# Editing a nanobody against a Papaver glutathione transferase

The target is a glutathione transferase from Papaver: MEDLKLYGVWYSPFVCRVKCALQLKGLNHEYIEEDLSNKSDLLLKYNPVHKKIPILVHAGKPIVESLIILEYIDETWPDKYQLLPKDPYERSNARFWAKFLQDKESTFWSLVLVTEETKEKTVNEVIEVLRTLEEHGLGDKKFFGGDDIGFTDLAIGIGIHWMKVIEELKGVKIFETRTLLQAWIERFNEVPVVKENLPSYNELVAHYKSRWG

The starting binder is a nanobody (VHH): QVQLVESGGGLVQPGGSLRLSCAASGFTPFIIGWAWFRQAPGKEREGVSWLDTDDGTTTYVDSVKDRFTISRHNANNTVYLQMNMLKPEDTAIYYCAARVEVPWSGSITTEDYWGQGTQVTVSS

Residues are numbered sequentially along each chain, without an antibody numbering scheme. All structures and binding effects here come from computation rather than measurement.

At the start, the binder's CDR1 covers a nonpolar helical patch formed by target Trp109, Val112 and Leu113. CDR2 meets target Ser210 and Arg211, while CDR3 runs past target Tyr11, Leu36, Lys52, Ile53 and Ser66. Each trial is compared with the baseline, the best design so far.

## Trial 1: Gly33Leu + Thr53Val + Ser105Gly + Ile108Leu

This variant's predicted affinity is higher than the starting design's. In CDR1, Leu33 reaches target Lys39, where glycine made no lasting contact. In CDR2, Val53 rests against target Arg211, whereas threonine only grazed target Ser210.

In CDR3, Gly105 preserves a backbone hydrogen bond to target Glu105. Leu108 keeps isoleucine's contacts with target Leu36 and Ile53 and adds Tyr11, Ser12 and Phe14. Broader nonpolar packing plausibly helps, though no single edit can take the credit. All four enter the baseline.

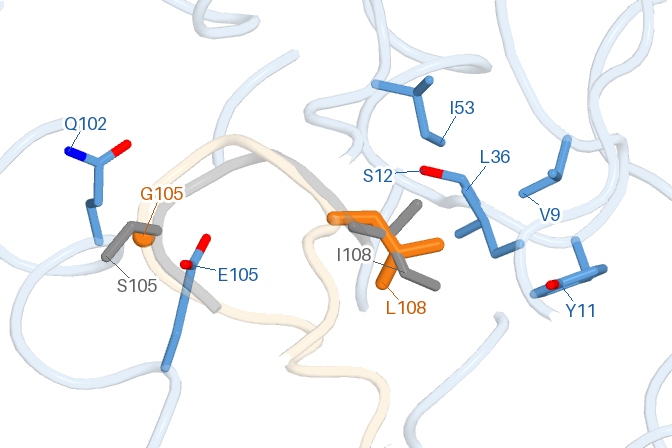
Ile108Leu and Ser105Gly near target Tyr11, Ile53 and Glu105, with old side chains gray, new ones orange and target residues blue. Throughout, dashed lines are the polar contacts of just the one model drawn; the text counts only contacts that most of the models share.

## Trial 2: Asp54Asn

With Asp54Asn, predicted binding appears diminished. In CDR2, Asp54 forms a salt bridge with target Arg211, while the similarly shaped but neutral asparagine offers only a hydrogen bond. The charge probably matters, and Asp54 stays.

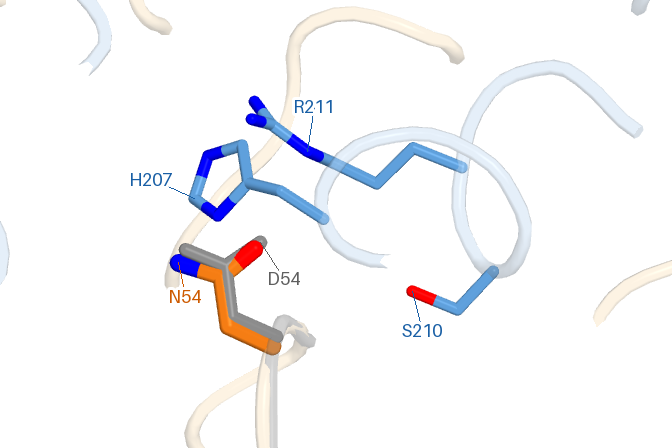
Asp54Asn beside target His207, Ser210 and Arg211.

## Trial 3: Ile32Leu + Leu33Gly + Gly105Ser + Leu108Ile

The predicted change in binding is a large decrease. Three of these edits restore starting residues: binder position 33 loses target Lys39, position 108 loses target Tyr11, Ser12 and Phe14, and position 105 keeps its backbone bond. In CDR1, Leu32 retains target Arg211 but gives up isoleucine's contacts with Leu36 and Ser37. The combined loss of packing is a likely cause, and the baseline stands.

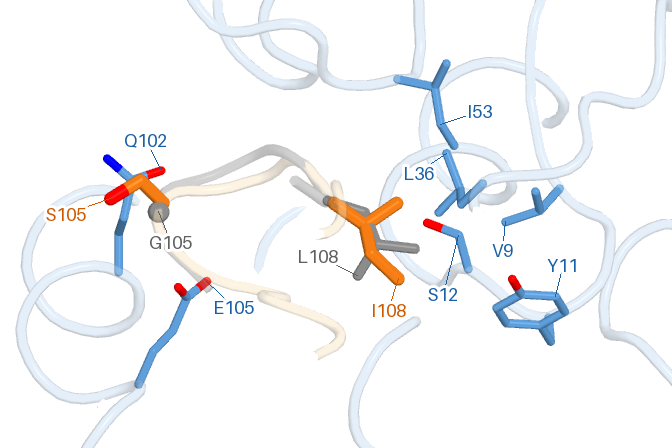
Leu108Ile and Gly105Ser near target Tyr11, Ser12, Ile53 and Glu105.

## Trial 4: Val53Asp

With Val53Asp, modelled binding weakens. An acid near target Arg211 might seem attractive, but Asp53 only brushes that residue and Ser210, forming no salt bridge. Valine's packing against the arginine seems more useful, and it is kept.

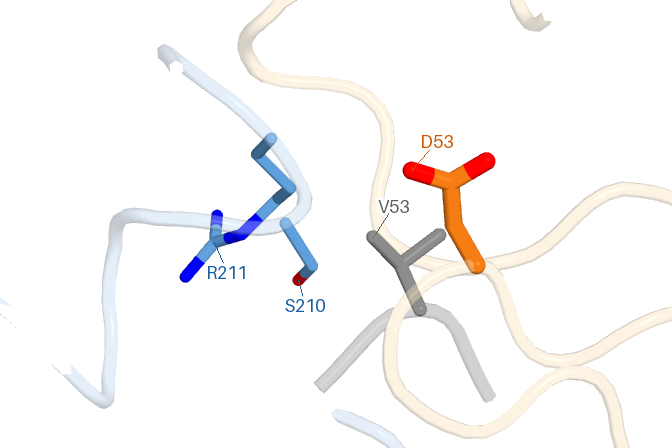
Val53Asp beside target Ser210 and Arg211.

## Trial 5: Val53Gln

The Val53Gln variant's predicted affinity is lower than the baseline's. Glutamine gains hydrogen bonds with target Ser210 but, like aspartate, loses the packing on Arg211. Surface hydrogen bonds compete with water, which may explain why they fail to compensate. Val53 remains.

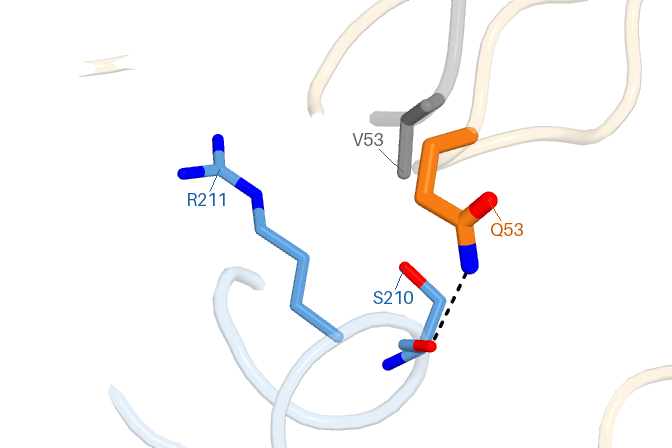
Val53Gln next to target Ser210 and Arg211.

## Trial 6: Leu33Ala

In the presence of Leu33Ala, computed binding is reduced. Alanine makes no stable contact with target Lys39, and neighboring binder Ile32 loses target Leu36 and Ser37. Leucine stays, apparently because it has the length to meet the lysine and may also support the loop.

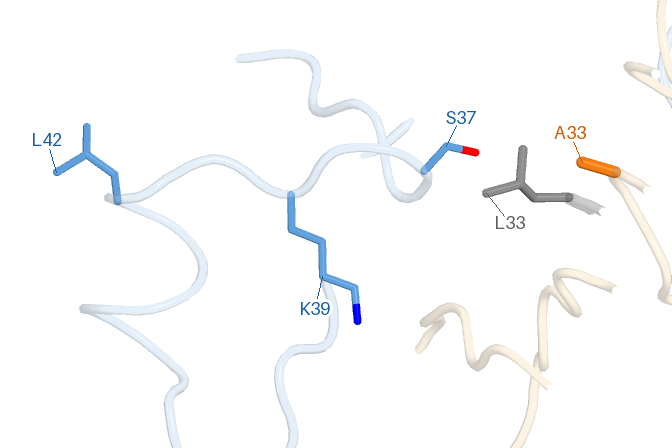
Leu33Ala near target Ser37, Lys39 and Leu42.

## Trial 7: Phe30Trp

For Phe30Trp, the prediction is a large drop in binding. In CDR1, tryptophan keeps phenylalanine's contacts with target Trp109 and Val112 and adds Trp212. These contacts do not explain the loss, although the larger ring may fit awkwardly. Phe30 is retained.

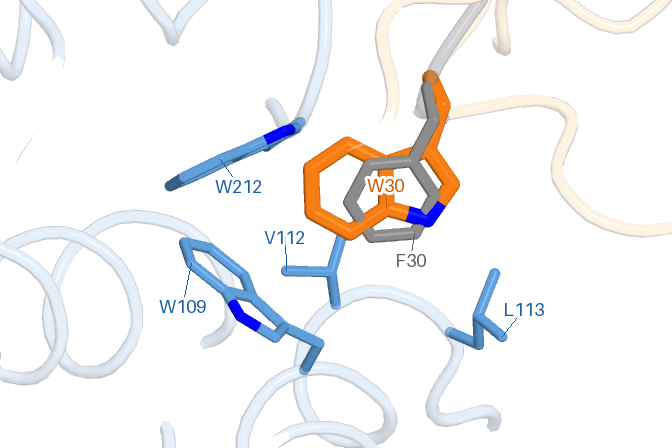
Phe30Trp among target Trp109, Val112, Leu113 and Trp212.

## Trial 8: Phe30Asp + Thr57Asp + Pro103Leu + Ser107Lys

With these edits, predicted binding weakens sharply. The variant cannot be placed on the target with confidence, so its contacts are unknown. In the baseline, Phe30 and CDR3's Pro103 both lie against target Trp109, while CDR2's Thr57 and CDR3's Ser107 touch the target only lightly. Changing both partners of that tryptophan, one to a charged residue, could be responsible, but the effects cannot be separated. None is kept.

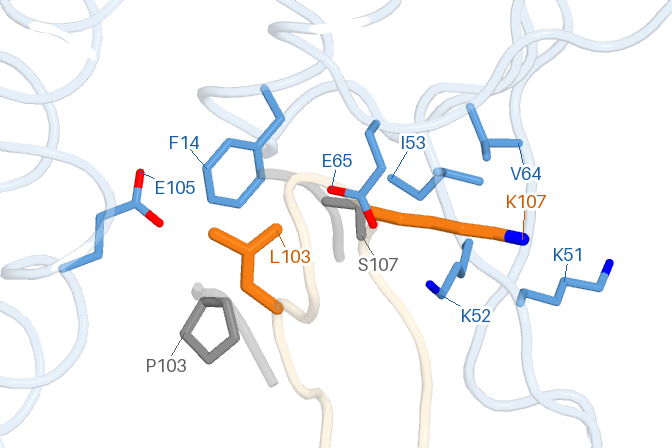
Ser107Lys and Pro103Leu, with the variant laid onto the baseline's pose, near target Phe14, Lys52, Glu65 and Glu105.

## Trial 9: Pro29Tyr + Asp54Ser + Gly106Gln + Ser107Trp

This variant's predicted affinity is far below the baseline's. In CDR1, Tyr29 adds target Trp212 to proline's contacts. In CDR3, Gln106 keeps glycine's backbone bonds to target Ser66 and reaches Glu65, Leu67 and Gln102, while Trp107 settles against target Lys52 and Glu65. Ser54, however, exchanges the salt bridge to target Arg211 for hydrogen bonding. That loss, or strain from three larger side chains, may outweigh the added contacts. The baseline is unchanged.

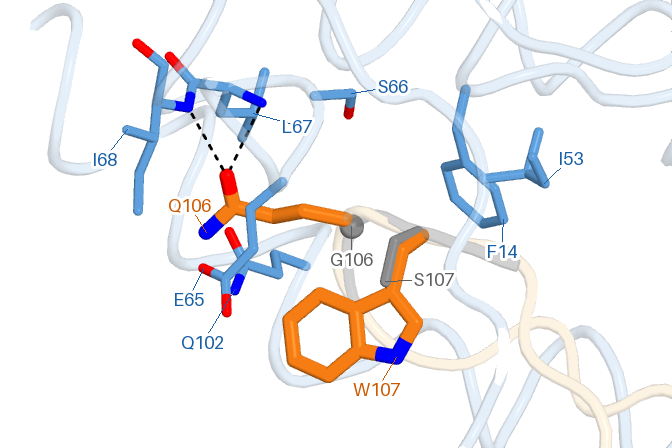
Gly106Gln and Ser107Trp near target Glu65, Ser66, Leu67 and Gln102.

## Trial 10: Pro29Trp + Asp54Tyr + Ser107Asn + Asp112Tyr

With this set, modelled binding appears greatly diminished. Trp29 adds target Trp212, Asn107 hydrogen-bonds to target Glu65, and CDR3 position 112 shifts from target Pro48 to Asn47. Tyr54 lies against target His207, giving up the salt bridge to Arg211. This fits the earlier preference for Asp54, though the other edits may contribute. All four are discarded.

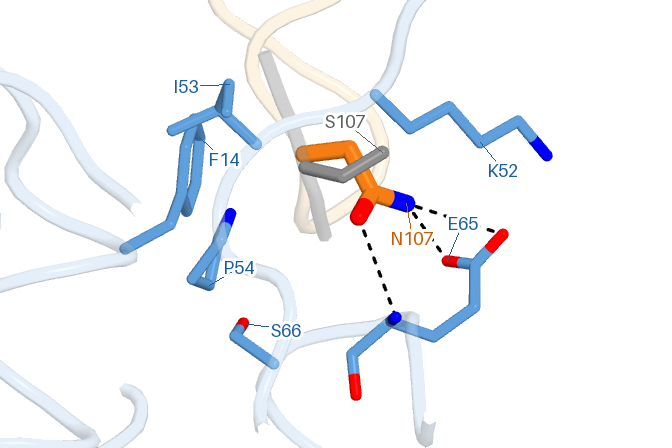
Ser107Asn near target Lys52, Glu65 and Ser66.

## Trial 11: Glu101Gln

The prediction for Glu101Gln is essentially no change in binding. In CDR3, glutamine keeps the hydrogen bond to target Tyr11 and replaces the salt bridge to target Arg211 with another hydrogen bond, while losing packing on Tyr11 and Leu36. Charge seems less important here than at binder position 54. With no clear gain, Glu101 stays.

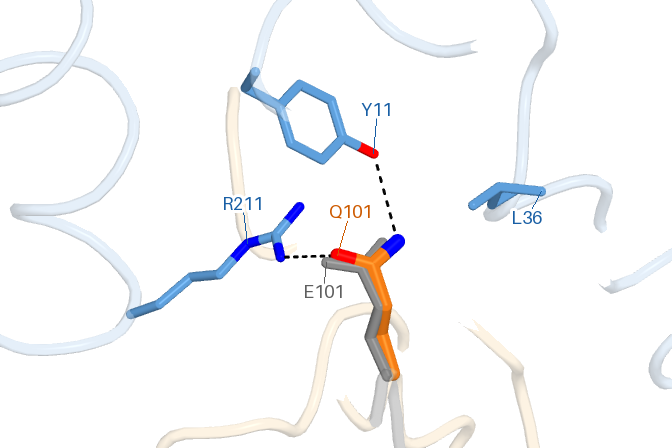
Glu101Gln among target Tyr11, Leu36 and Arg211.

## Trial 12: Phe30Thr

With Phe30Thr, predicted binding falls steeply. Threonine leaves target Trp109 and Val112, instead touching Arg211 and hydrogen-bonding to Trp212. Binder Pro29 also loses target Leu113. A small polar side chain probably suits this greasy patch poorly, and Phe30 remains.

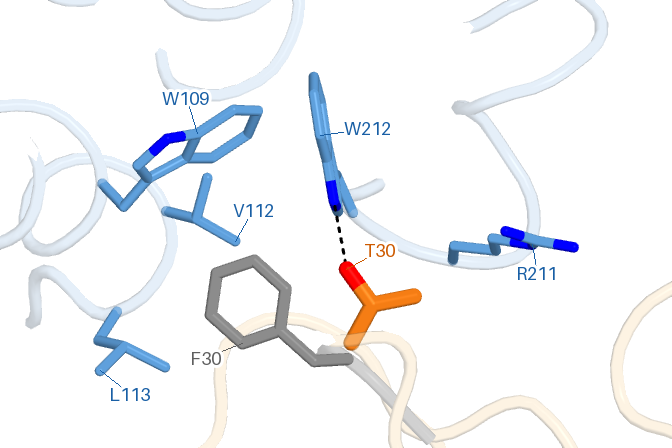
Phe30Thr near target Trp109, Val112, Arg211 and Trp212.

## Trial 13: Pro29Gly + Asp52Asn + Trp104Ile + Thr109Val

This variant's predicted affinity is about the same as the baseline's. Gly29 gives up target Val112 and Leu113, and CDR2's Asn52 loses aspartate's hydrogen bond to target Ser37. In CDR3, Ile104 only skims target Glu105, where tryptophan lay against Glu105, Ser106 and Trp109. Val109 keeps threonine's contact with target Lys52. The lost contacts may be dispensable, or gains and losses may cancel. The set is not adopted.

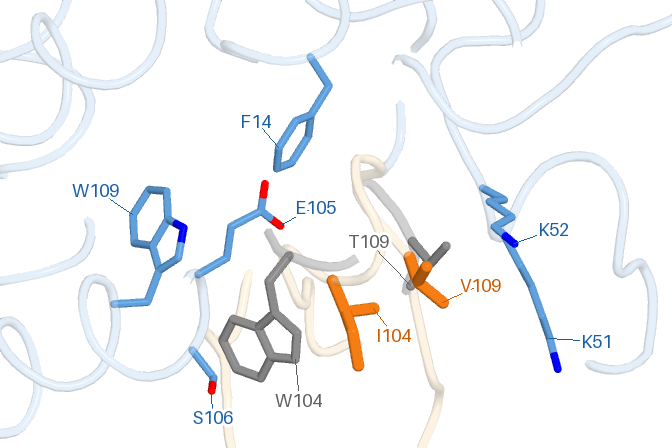
Trp104Ile and Thr109Val near target Lys52, Glu105, Ser106 and Trp109.

## Trial 14: Thr109Val

With Thr109Val alone, predicted binding appears enhanced. Valine swaps threonine's hydroxyl for a methyl group, which may better suit the hydrocarbon stem of target Lys52, against which both pack. Nearby, binder Thr110 gains a hydrogen bond to the backbone of target Lys51, and binder Pro103 reaches target Phe14, although Pro103 and Trp104 lose some other contacts.

Val109 joins the baseline. Its benefit suggests that the other three edits in trial 13 together carried a cost.

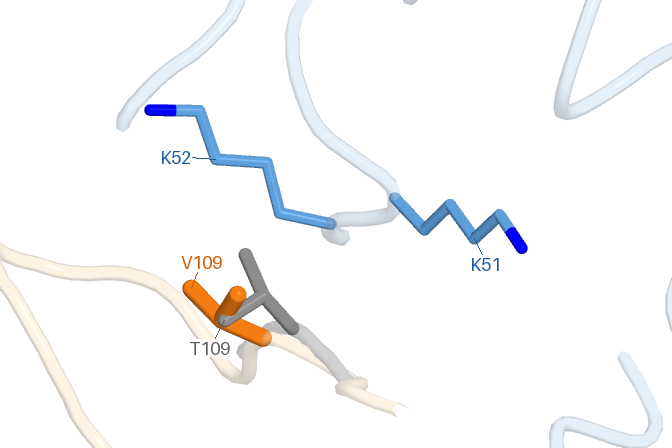
Thr109Val beside target Lys51 and Lys52.

## Trial 15: Phe30Lys

The computed effect of Phe30Lys is a large decrease in binding. Lysine abandons target Trp109, Val112 and Leu113 and lies against Arg211. Leaving the nonpolar patch for a neighbor of like charge is probably unfavorable on both counts. Phe30 is kept.

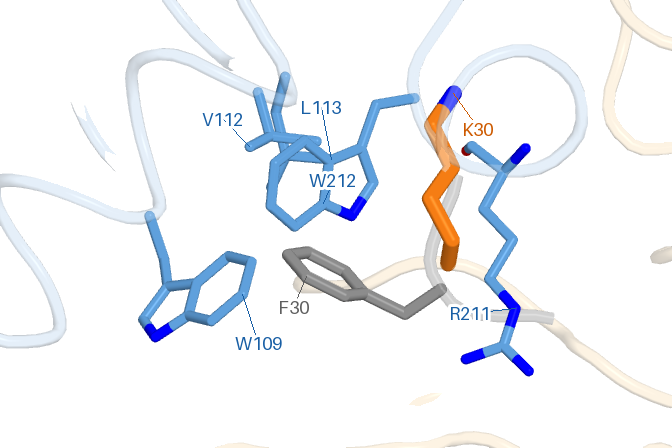
Phe30Lys near target Trp109, Val112, Leu113 and Arg211.

## Trial 16: Phe30Leu

With Phe30Leu, predicted binding holds roughly steady. Leucine makes no persistent target contact, so direct packing cannot explain why it matches phenylalanine. New contacts elsewhere, including binder Trp50 with target Lys39, might compensate. Across the variants, this position seems to tolerate nonpolar side chains no larger than phenylalanine. The baseline stays.

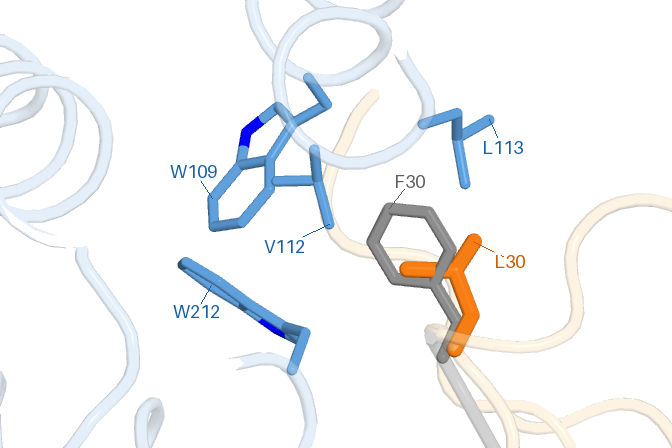
Phe30Leu near target Trp109, Val112, Leu113 and Trp212.

## The resulting design

The best design comes from trial 14 and carries Gly33Leu + Thr53Val + Ser105Gly + Ile108Leu + Thr109Val. It is predicted to bind far better than the start, with moderate confidence in the modelled interface.

Its sequence is: QVQLVESGGGLVQPGGSLRLSCAASGFTPFIILWAWFRQAPGKEREGVSWLDVDDGTTTYVDSVKDRFTISRHNANNTVYLQMNMLKPEDTAIYYCAARVEVPWGGSLVTEDYWGQGTQVTVSS

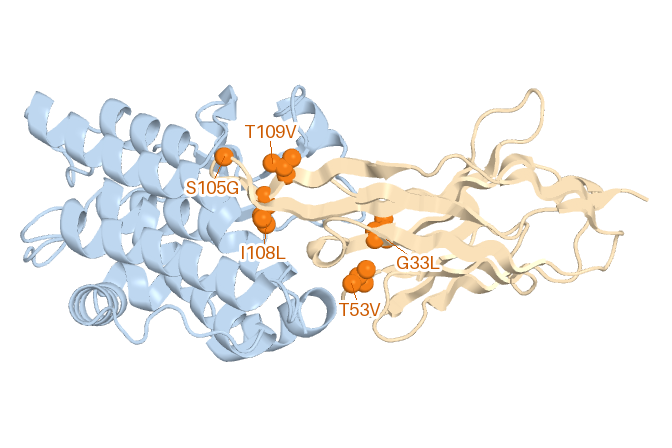
The whole final complex, with the target pale blue, the binder pale orange and side chains that differ from the start as orange spheres.

## What this target wants from a binder

The predictions favor nonpolar packing, even beside charged target residues: binder Leu33 near Lys39, Val53 near Arg211 and Val109 against Lys52. Each is supported by a single-edit comparison. Binder Leu108 packs among target Tyr11, Ser12, Phe14 and Ile53, though its benefit, like that of Gly105, is never isolated. Backbone hydrogen bonds from binder positions 106, 108 and 110 to target Ser66, Ile53 and Lys51 hold CDR3 in the modelled complex.

At target Trp109, Val112 and Leu113, the predictions favor phenylalanine at binder position 30, with leucine tolerated. At target Arg211, they favor the charge of binder Asp54, while position 101 accepts glutamate or glutamine.

They argue against tryptophan, threonine or lysine at binder position 30, polar replacements for Val53, shortening Leu33 and neutralizing Asp54. Extra contacts alone are an unreliable guide, since several variants with larger side chains touch more target residues yet are predicted to bind far more weakly.